# Fitting an Antibody to a Charged, Helical Phage Protein

A surface that mixes aromatic rings with acidic and basic side chains poses a chemical problem. A binder must cover the nonpolar patches without stripping water from charges that it cannot pair. The largely helical site considered here is such a surface. It belongs to a coil-containing protein from an unclassified member of the Caudoviricetes, and the sequence may represent just one domain.

Target sequence: MGNLPRYHHKADREFIKTSVSKLPVHWRKQVIDAYSDKYKETLYSEPNENMRENRARHFANAWLRGYVKKYQERYLQKPANNG

The binder is an antibody Fv, made of heavy and light variable domains.

Starting design: VH: EVQLQQSGPVLVKPGASVKISCKASGYLFSLYEMHWVRQSNGKSLEWIGRIDPIDGETSYKHNFKDKASLTVDKSSSTAYMELHSLTSEDSAVYYCARSPLDYWGQGTTLTVSS VL: QAVVTQESALTTSPGETVTLTCRSSTGAVASGYYANWVQEKPDHLFTGLIAGMRARLPGVPARFSGSLIGDKAALTITGAQTEDEAIYFCALANLDTAVFGGGTKLTVL

Structure prediction before any mutation:
Amino acid sequence: MGNLPRYHHKADREFIKTSVSKLPVHWRKQVIDAYSDKYKETLYSEPNENMRENRARHFANAWLRGYVKKYQERYLQKPANNG
Amino acid sequence: EVQLQQSGPVLVKPGASVKISCKASGYLFSLYEMHWVRQSNGKSLEWIGRIDPIDGETSYKHNFKDKASLTVDKSSSTAYMELHSLTSEDSAVYYCARSPLDYWGQGTTLTVSS
Amino acid sequence: QAVVTQESALTTSPGETVTLTCRSSTGAVASGYYANWVQEKPDHLFTGLIAGMRARLPGVPARFSGSLIGDKAALTITGAQTEDEAIYFCALANLDTAVFGGGTKLTVL
């Protein structure tokens, strides 16, 4: 249960698990907690009750997708080319 | 425990530049944006800008675009703000604050005096 | 350029409920903007209370709540305590920028 955010949509569980699995193991709990915080903040900031869940899903998923992409670009070493 | 430890107070002459540091501990540095804010005369807060530590992307309030330069050092979990072409109007206490403004550094007093 | 307006000062008593407000010159909090509330206690001690309009941050006492009242963000302290005497700043933020209000000095007598 600690590998899913407290705040999230059920339909996004596979996306969240797959995305988080691309990150270093020791980062994953904090990333999951941050996802939850972003979902919650968006959910509580949206005044239109009918749009809250859609806005929260969009924001949190876009954030996580972007975070993982930036991690892969900035932290993963390319194979050494020291011929 | 989340902590943001800022560098000590600075006294400089007009025209100088200064670099203020903000060392983060107790959390994954790459995960949260860092905001910079100043407080003049112990009253109003002015947002200066923010930096995303994972890629160094910045955003500035328009009147600070030429005044401030934000950077990070991921290996030391430290955010930096360099302030340029200082005048007495820049005398203030400068803070770093983690998104969403939940944890704040202790402040760095900058005094620009002739 | 938005101006964020807060009451300059409010006085309450221990046990009373007090509401601080925060409004933007550009009208209602629009999609993509949210209010953050920050407490400043003596000697420049800043602590976040509320993010995303209504989300109480970890460790913040339950007497603090955030809401939207009409086109204003609001911070309500239900059952104020003497240690709540402080300056309260509202920041209206989106992903890229933030604008602070002038702060409300809360006195608890």

Residues are numbered sequentially along each chain, not by an antibody convention. Binder residues are labelled heavy or light, and all others belong to the target. Every complex is modelled, and every binding outcome is a prediction from those models, not a measurement.

## 1. Light A55L

Light Ala55, in CDR-L2, rests against the target's Lys40 and Tyr44. The binder bearing A55L is predicted to engage the target more tightly than the starting design does.

Leucine keeps both contacts and also reaches Glu41, although light Ala51 loses its contact with that residue. Lysine and glutamate have nonpolar stems beneath their charged tips, and the larger side chain probably covers these and the tyrosine ring more fully. A55L is carried forward.

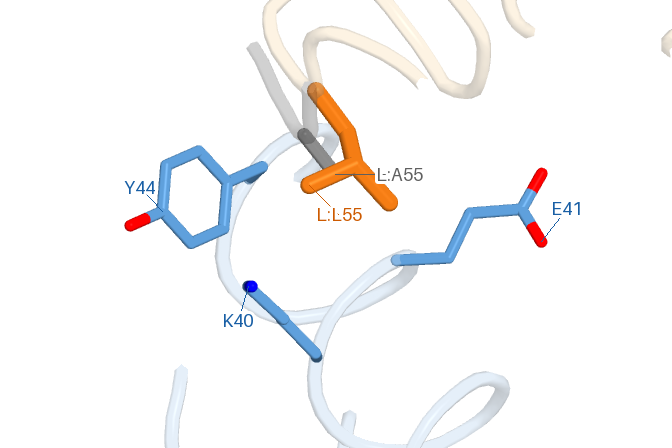
Light A55L beside Lys40, Glu41 and Tyr44, with the old side chain gray, the new one orange and target residues blue. These views use one predicted model apiece and draw its polar contacts as dashes; the text goes by what most predictions agree on, which may be fewer bonds.

## 2. Light A30V

Light Ala30, in CDR-L1, has no persistent contact with the target. With A30V, predicted binding is essentially flat.

Valine finds no partner either, so its extra carbons apparently bury nothing useful. Light Leu68 loses contact with Pro47 at no evident cost. Alanine stays.

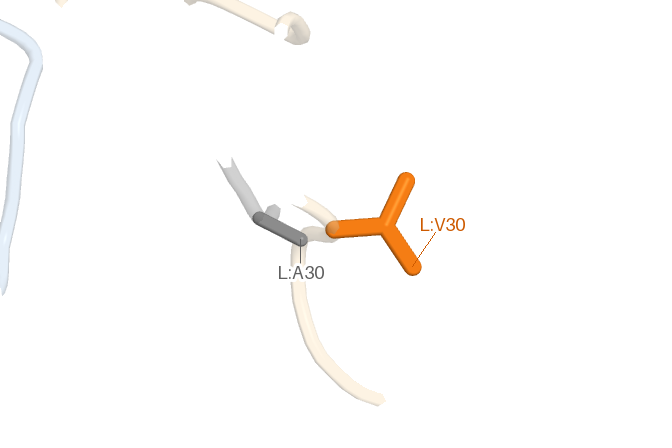
Light A30V, with no target residue near enough to be drawn.

## 3. Light G52N

Light Gly52, in CDR-L2, forms a backbone-to-backbone hydrogen bond with the target's Ser45. Introduced into the binder, G52N lowers the predicted affinity.

Asparagine packs against Glu41 and hydrogen-bonds to it, but the Ser45 bond disappears. Glycine allows two backbones to approach closely, and adding a side chain may prevent that. The mutation is discarded.

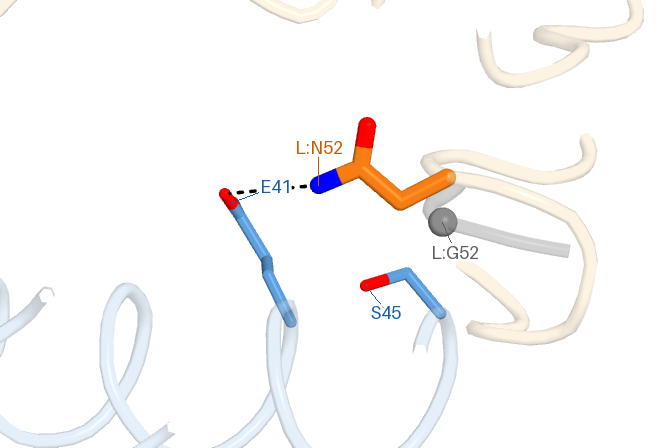
Light G52N beside Glu41 and Ser45.

## 4. Light R54P

Light Arg54, also in CDR-L2, lies against Tyr44 and hydrogen-bonds to the backbone of Tyr44 and Glu46, despite the like charge of the target's Arg52 nearby. In a phrase, the prediction for R54P is much worse.

Proline still touches Tyr44 but cannot donate hydrogen bonds. The Ser45 backbone bond shifts from light Gly52 to light Met53, and light Leu95 leaves Phe59. Lost bonds and a distorted loop probably outweigh any relief of charge repulsion. Arginine stays.

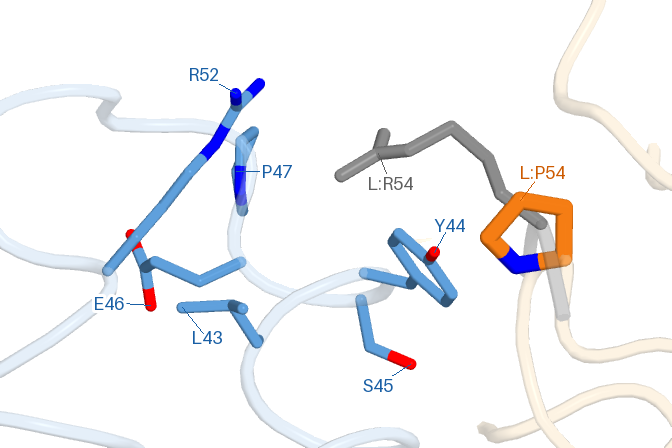
Light R54P beside the target's Leu43 to Pro47 and Arg52.

## 5. Light S31A

Light Ser31, in CDR-L1, makes no lasting target contact in the best design so far. The binder carrying S31A roughly matches that design in predicted binding.

Alanine only grazes Glu46, Pro47 and Arg55. The hydroxyl seems to contribute little at this stage, and removing it offers no advantage, so serine remains.

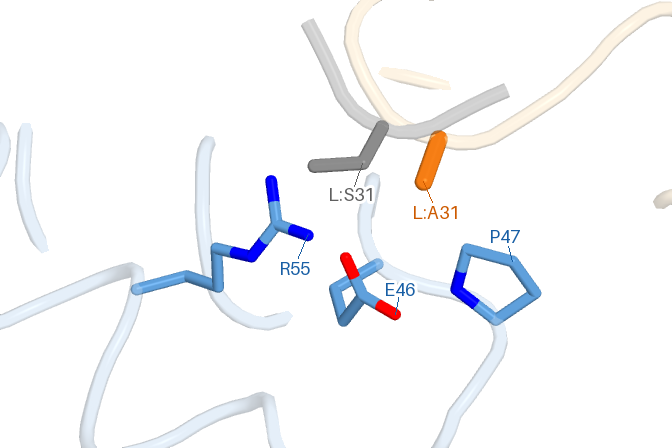
Light S31A near Glu46, Pro47 and Arg55.

## 6. Light A93R

Light Ala93, in CDR-L3, has no steady partner on the target. On this prediction, A93R makes binding stronger.

Arginine forms a salt bridge with Glu41, which also gains a hydrogen bond to the backbone of light Gly52. The likely benefit is that a long, positive side chain reaches an acid that the binder already partly covers and compensates its charge. A93R joins A55L.

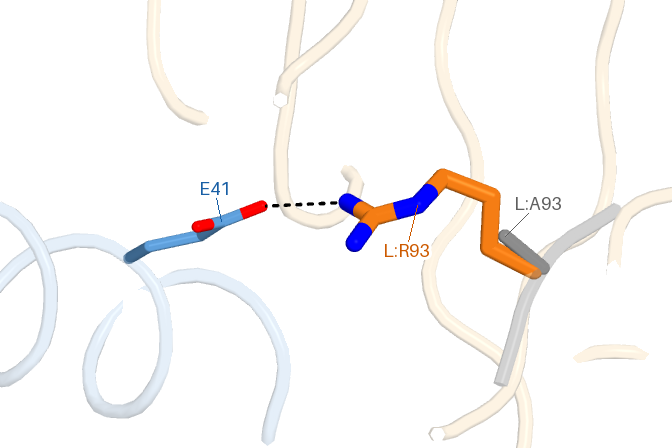
Light A93R beside Glu41.

## 7. Light G52I

The backbone of light Gly52 now hydrogen-bonds to both Glu41 and Ser45. The binder bearing G52I is predicted to engage the target far less tightly than the best design so far.

Isoleucine packs against both residues but forms neither bond, and the salt bridge from light Arg93 is lost too. Since polar and nonpolar replacements both cost predicted affinity, this position probably lacks room for such side chains. Glycine stays.

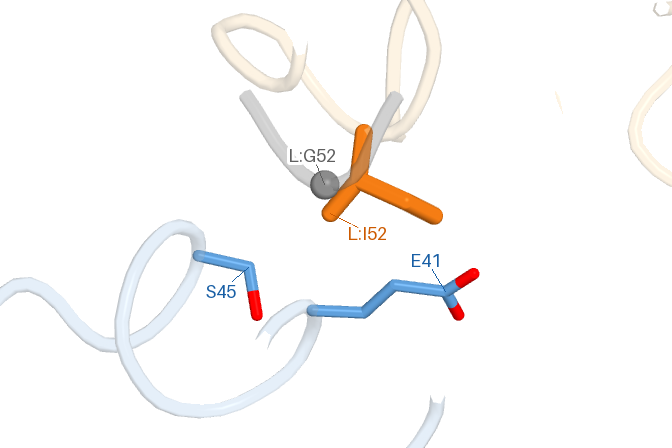
Light G52I beside Glu41 and Ser45.

## 8. Heavy L28W

Heavy Leu28, in CDR-H1, packs against Trp27 and Gln30, with a backbone hydrogen bond to the latter. With L28W, predicted binding falls sharply.

Tryptophan touches both residues and adds His26, but the Gln30 bond is gone. Heavy Tyr32 gains a bond to Asp37, while the heavy Asp55 contact with Arg74 and the light Gly52 bond to Glu41 are lost. The bulky ring may shift the binder's seating. It is not kept.

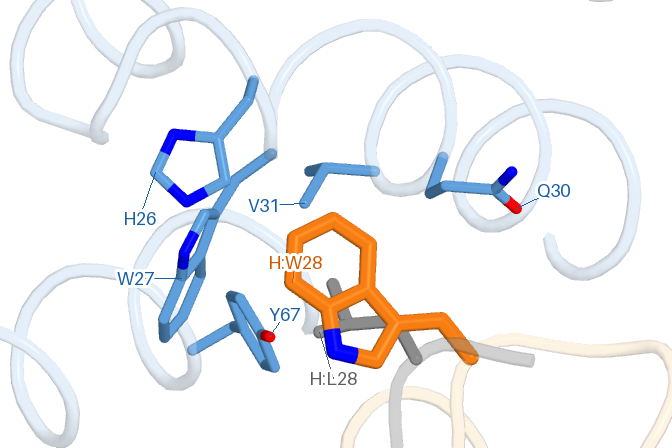
Heavy L28W among His26, Trp27, Gln30, Val31 and Tyr67.

## 9. Heavy L28E

The same leucine, lying against Trp27 and Gln30, is next replaced by an acid. Introduced into the binder, L28E severely compromises the predicted affinity.

Glutamate preserves the Trp27 contact and the backbone bond but no longer packs against Gln30. Its charge finds no partner and is probably costly to shield from water. Together, the two variants suggest a need for a medium-sized nonpolar residue, and leucine remains.

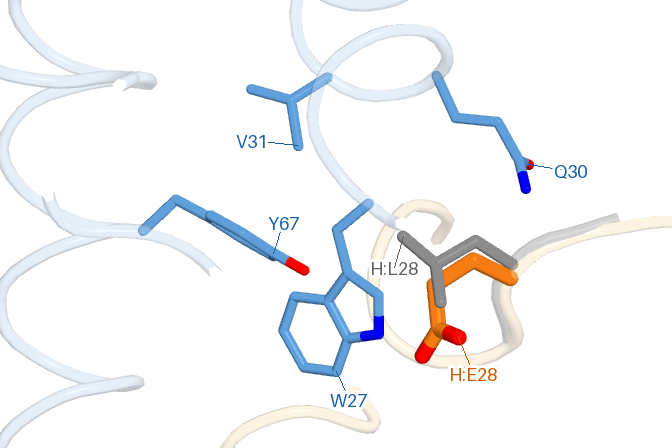
Heavy L28E among Trp27, Gln30, Val31 and Tyr67.

## 10. Light A30M

In the best design so far, light Ala30 touches Pro47. The prediction for A30M is, in a word, neutral.

Methionine makes no steady target contact, while light Ala51 regains its contact with Glu41. As with valine, the added bulk appears to go unused at the edge of the interface. Alanine is retained.

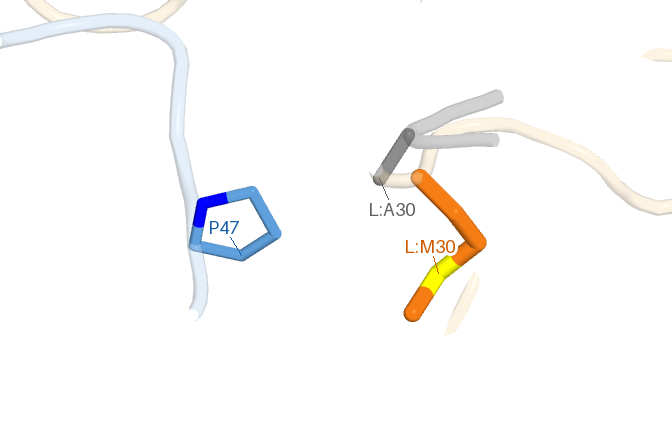
Light A30M near Pro47.

## 11. Heavy D55F

Heavy Asp55, in CDR-H2, forms a salt bridge with Lys70 and packs against both Lys70 and Arg74. The binder carrying D55F falls far short of the best design so far in predicted binding.

Phenylalanine touches Lys70, Glu73 and Arg74 but cannot form the salt bridge, and neighbouring heavy Ile54 loses Tyr71. Broader contact seems a poor exchange for a complementary charge on this basic patch. Aspartate stays.

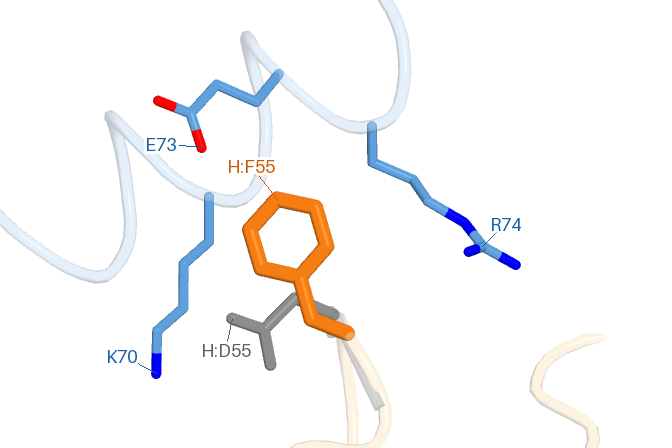
Heavy D55F beside Lys70, Glu73 and Arg74.

## 12. Heavy E57D

Heavy Glu57, in CDR-H2, also forms a salt bridge with Lys70. On this prediction, E57D leaves binding about the same.

The shorter aspartate no longer holds any target contact. Heavy Asp52 and Asp55 already pair with Lys70, which may make this bridge dispensable. Glutamate remains.

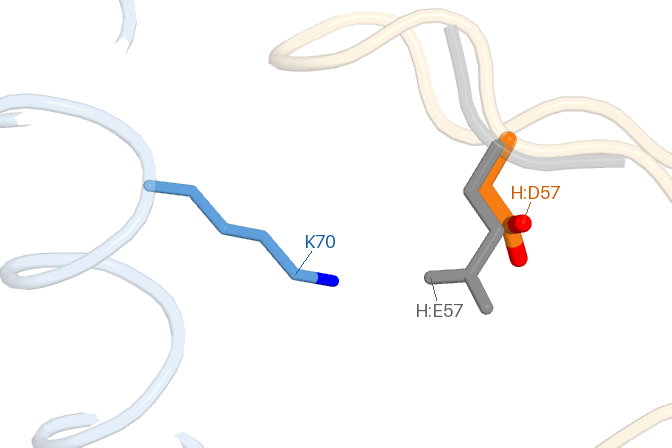
Heavy E57D near Lys70.

## 13. Heavy L31Y

Heavy Leu31, in CDR-H1, nestles among Gln30, Val31, Ala34, Trp63 and Tyr67. The binder bearing L31Y is predicted to engage the target far less tightly than the best design so far.

The modelled complex is too uncertain for new contacts to be assigned. A plausible explanation is that the long, rigid tyrosine cannot fit the mostly nonpolar hollow that leucine fills. Leucine stays.

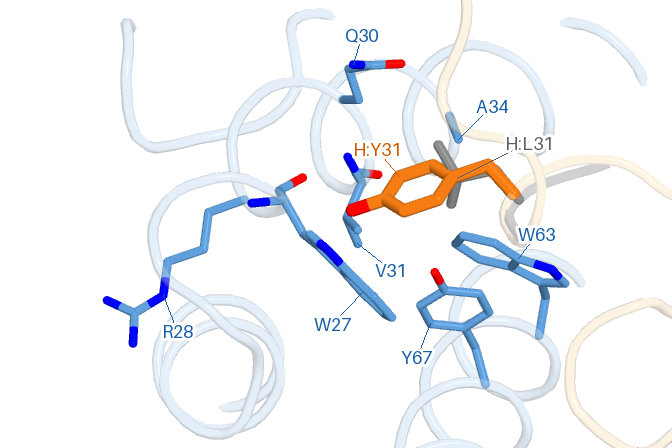
Heavy L31Y laid onto the earlier design's pose, among target residues including Gln30, Val31, Ala34, Trp63 and Tyr67.

## 14. Heavy S30T

Heavy Ser30, in CDR-H1, lies against Tyr67 and hydrogen-bonds to it. With S30T, predicted binding rises.

Threonine preserves both interactions. Elsewhere, heavy Tyr32 bonds to Asp37 and light Ala51 touches Glu41. The added methyl group may steady the loop or improve the fit, although the local contacts do not show this. S30T is carried forward.

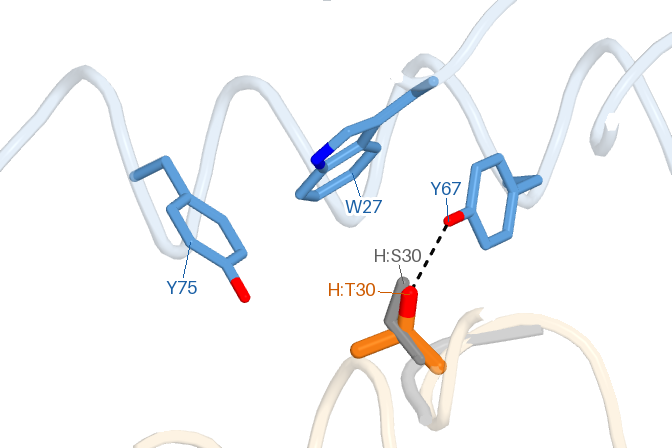
Heavy S30T near Trp27, Tyr67 and Tyr75.

## 15. Light M53L

Light Met53, in CDR-L2, only brushes Tyr44 and Ser45. Introduced into the binder, M53L improves the predicted affinity.

Leucine settles against Ser45, and light Tyr34 gains contact with Thr42. A branched, less flexible side chain may seat this loop more consistently. M53L is kept.

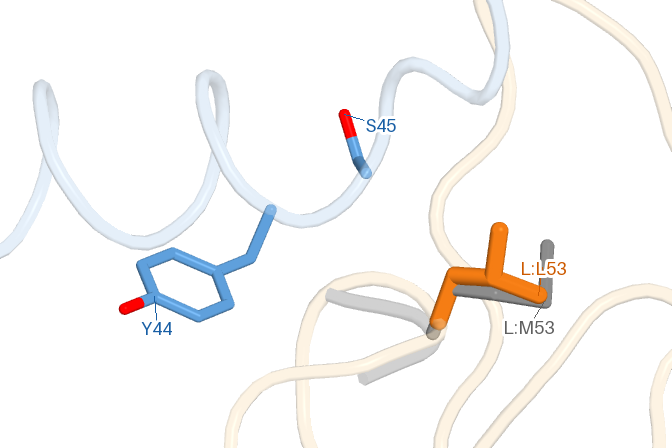
Light M53L beside Tyr44 and Ser45.

## 16. Heavy T30D

Heavy Thr30 packs against Tyr67 and shares a hydrogen bond with it. The prediction for T30D is, in short, much worse.

Aspartate retains both interactions, so these do not explain the result. Other contacts shift, with heavy Ile54 leaving Tyr75 and heavy Asp55 leaving Arg74. Serine and threonine are both uncharged, and a carboxylate may be costly to bury beside the aromatic ring. Threonine stays.

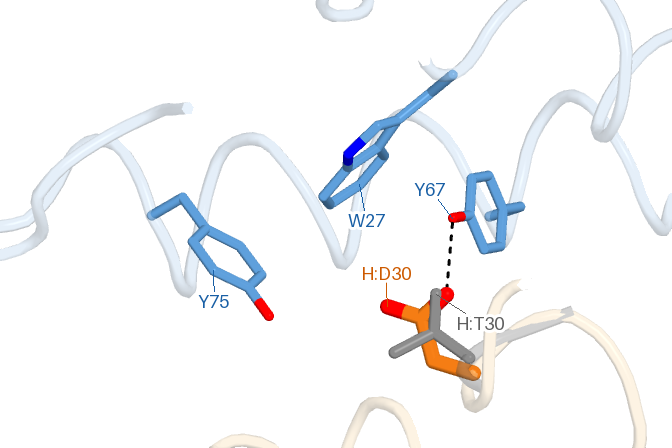
Heavy T30D near Trp27, Tyr67 and Tyr75.

## What the target wants from a binder

The best design combines heavy S30T with light M53L/A55L/A93R. Its interface is modelled with confidence, and it is predicted to bind far better than the starting design.

Final design: VH: EVQLQQSGPVLVKPGASVKISCKASGYLFTLYEMHWVRQSNGKSLEWIGRIDPIDGETSYKHNFKDKASLTVDKSSSTAYMELHSLTSEDSAVYYCARSPLDYWGQGTTLTVSS VL: QAVVTQESALTTSPGETVTLTCRSSTGAVASGYYANWVQEKPDHLFTGLIAGLRLRLPGVPARFSGSLIGDKAALTITGAQTEDEAIYFCALRNLDTAVFGGGTKLTVL

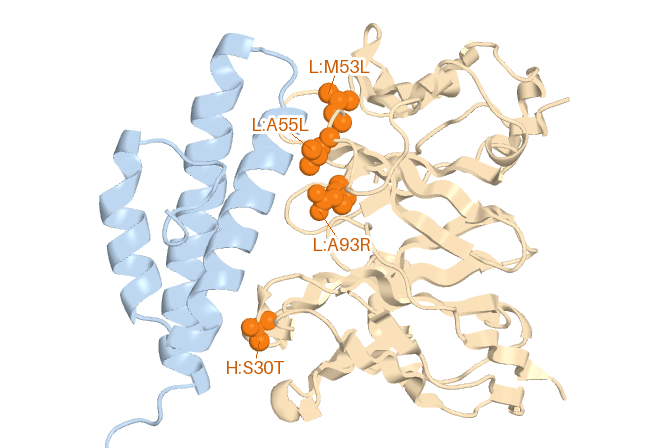
The final complex, with the target pale blue, the binder pale orange and side chains that differ from the start as orange spheres.

On the heavy chain, the predictions favor leucine at 28 against Trp27 and at 31 in the hollow by Trp63. They favor a small, neutral hydroxyl at 30, preferably threonine, for Tyr67, and an acid at 55 for Lys70. Heavy Asp52 and Ile54 also contact this region, but are not varied.

On the light chain, they favor glycine at 52 for backbone pairing with Ser45, leucines at 53 and 55 for packing, arginine at 54 for bonds to the target backbone, and arginine at 93 for Glu41. Light 30 and 31 and heavy 57 are indifferent to the mutations tried.

The predictions disfavor large aromatics at heavy 28, 31 and 55, acids at heavy 28 and 30, added bulk at light 52 and proline at light 54. They reward modest gains in fit and a well-placed charge, provided that the backbone hydrogen bonds survive.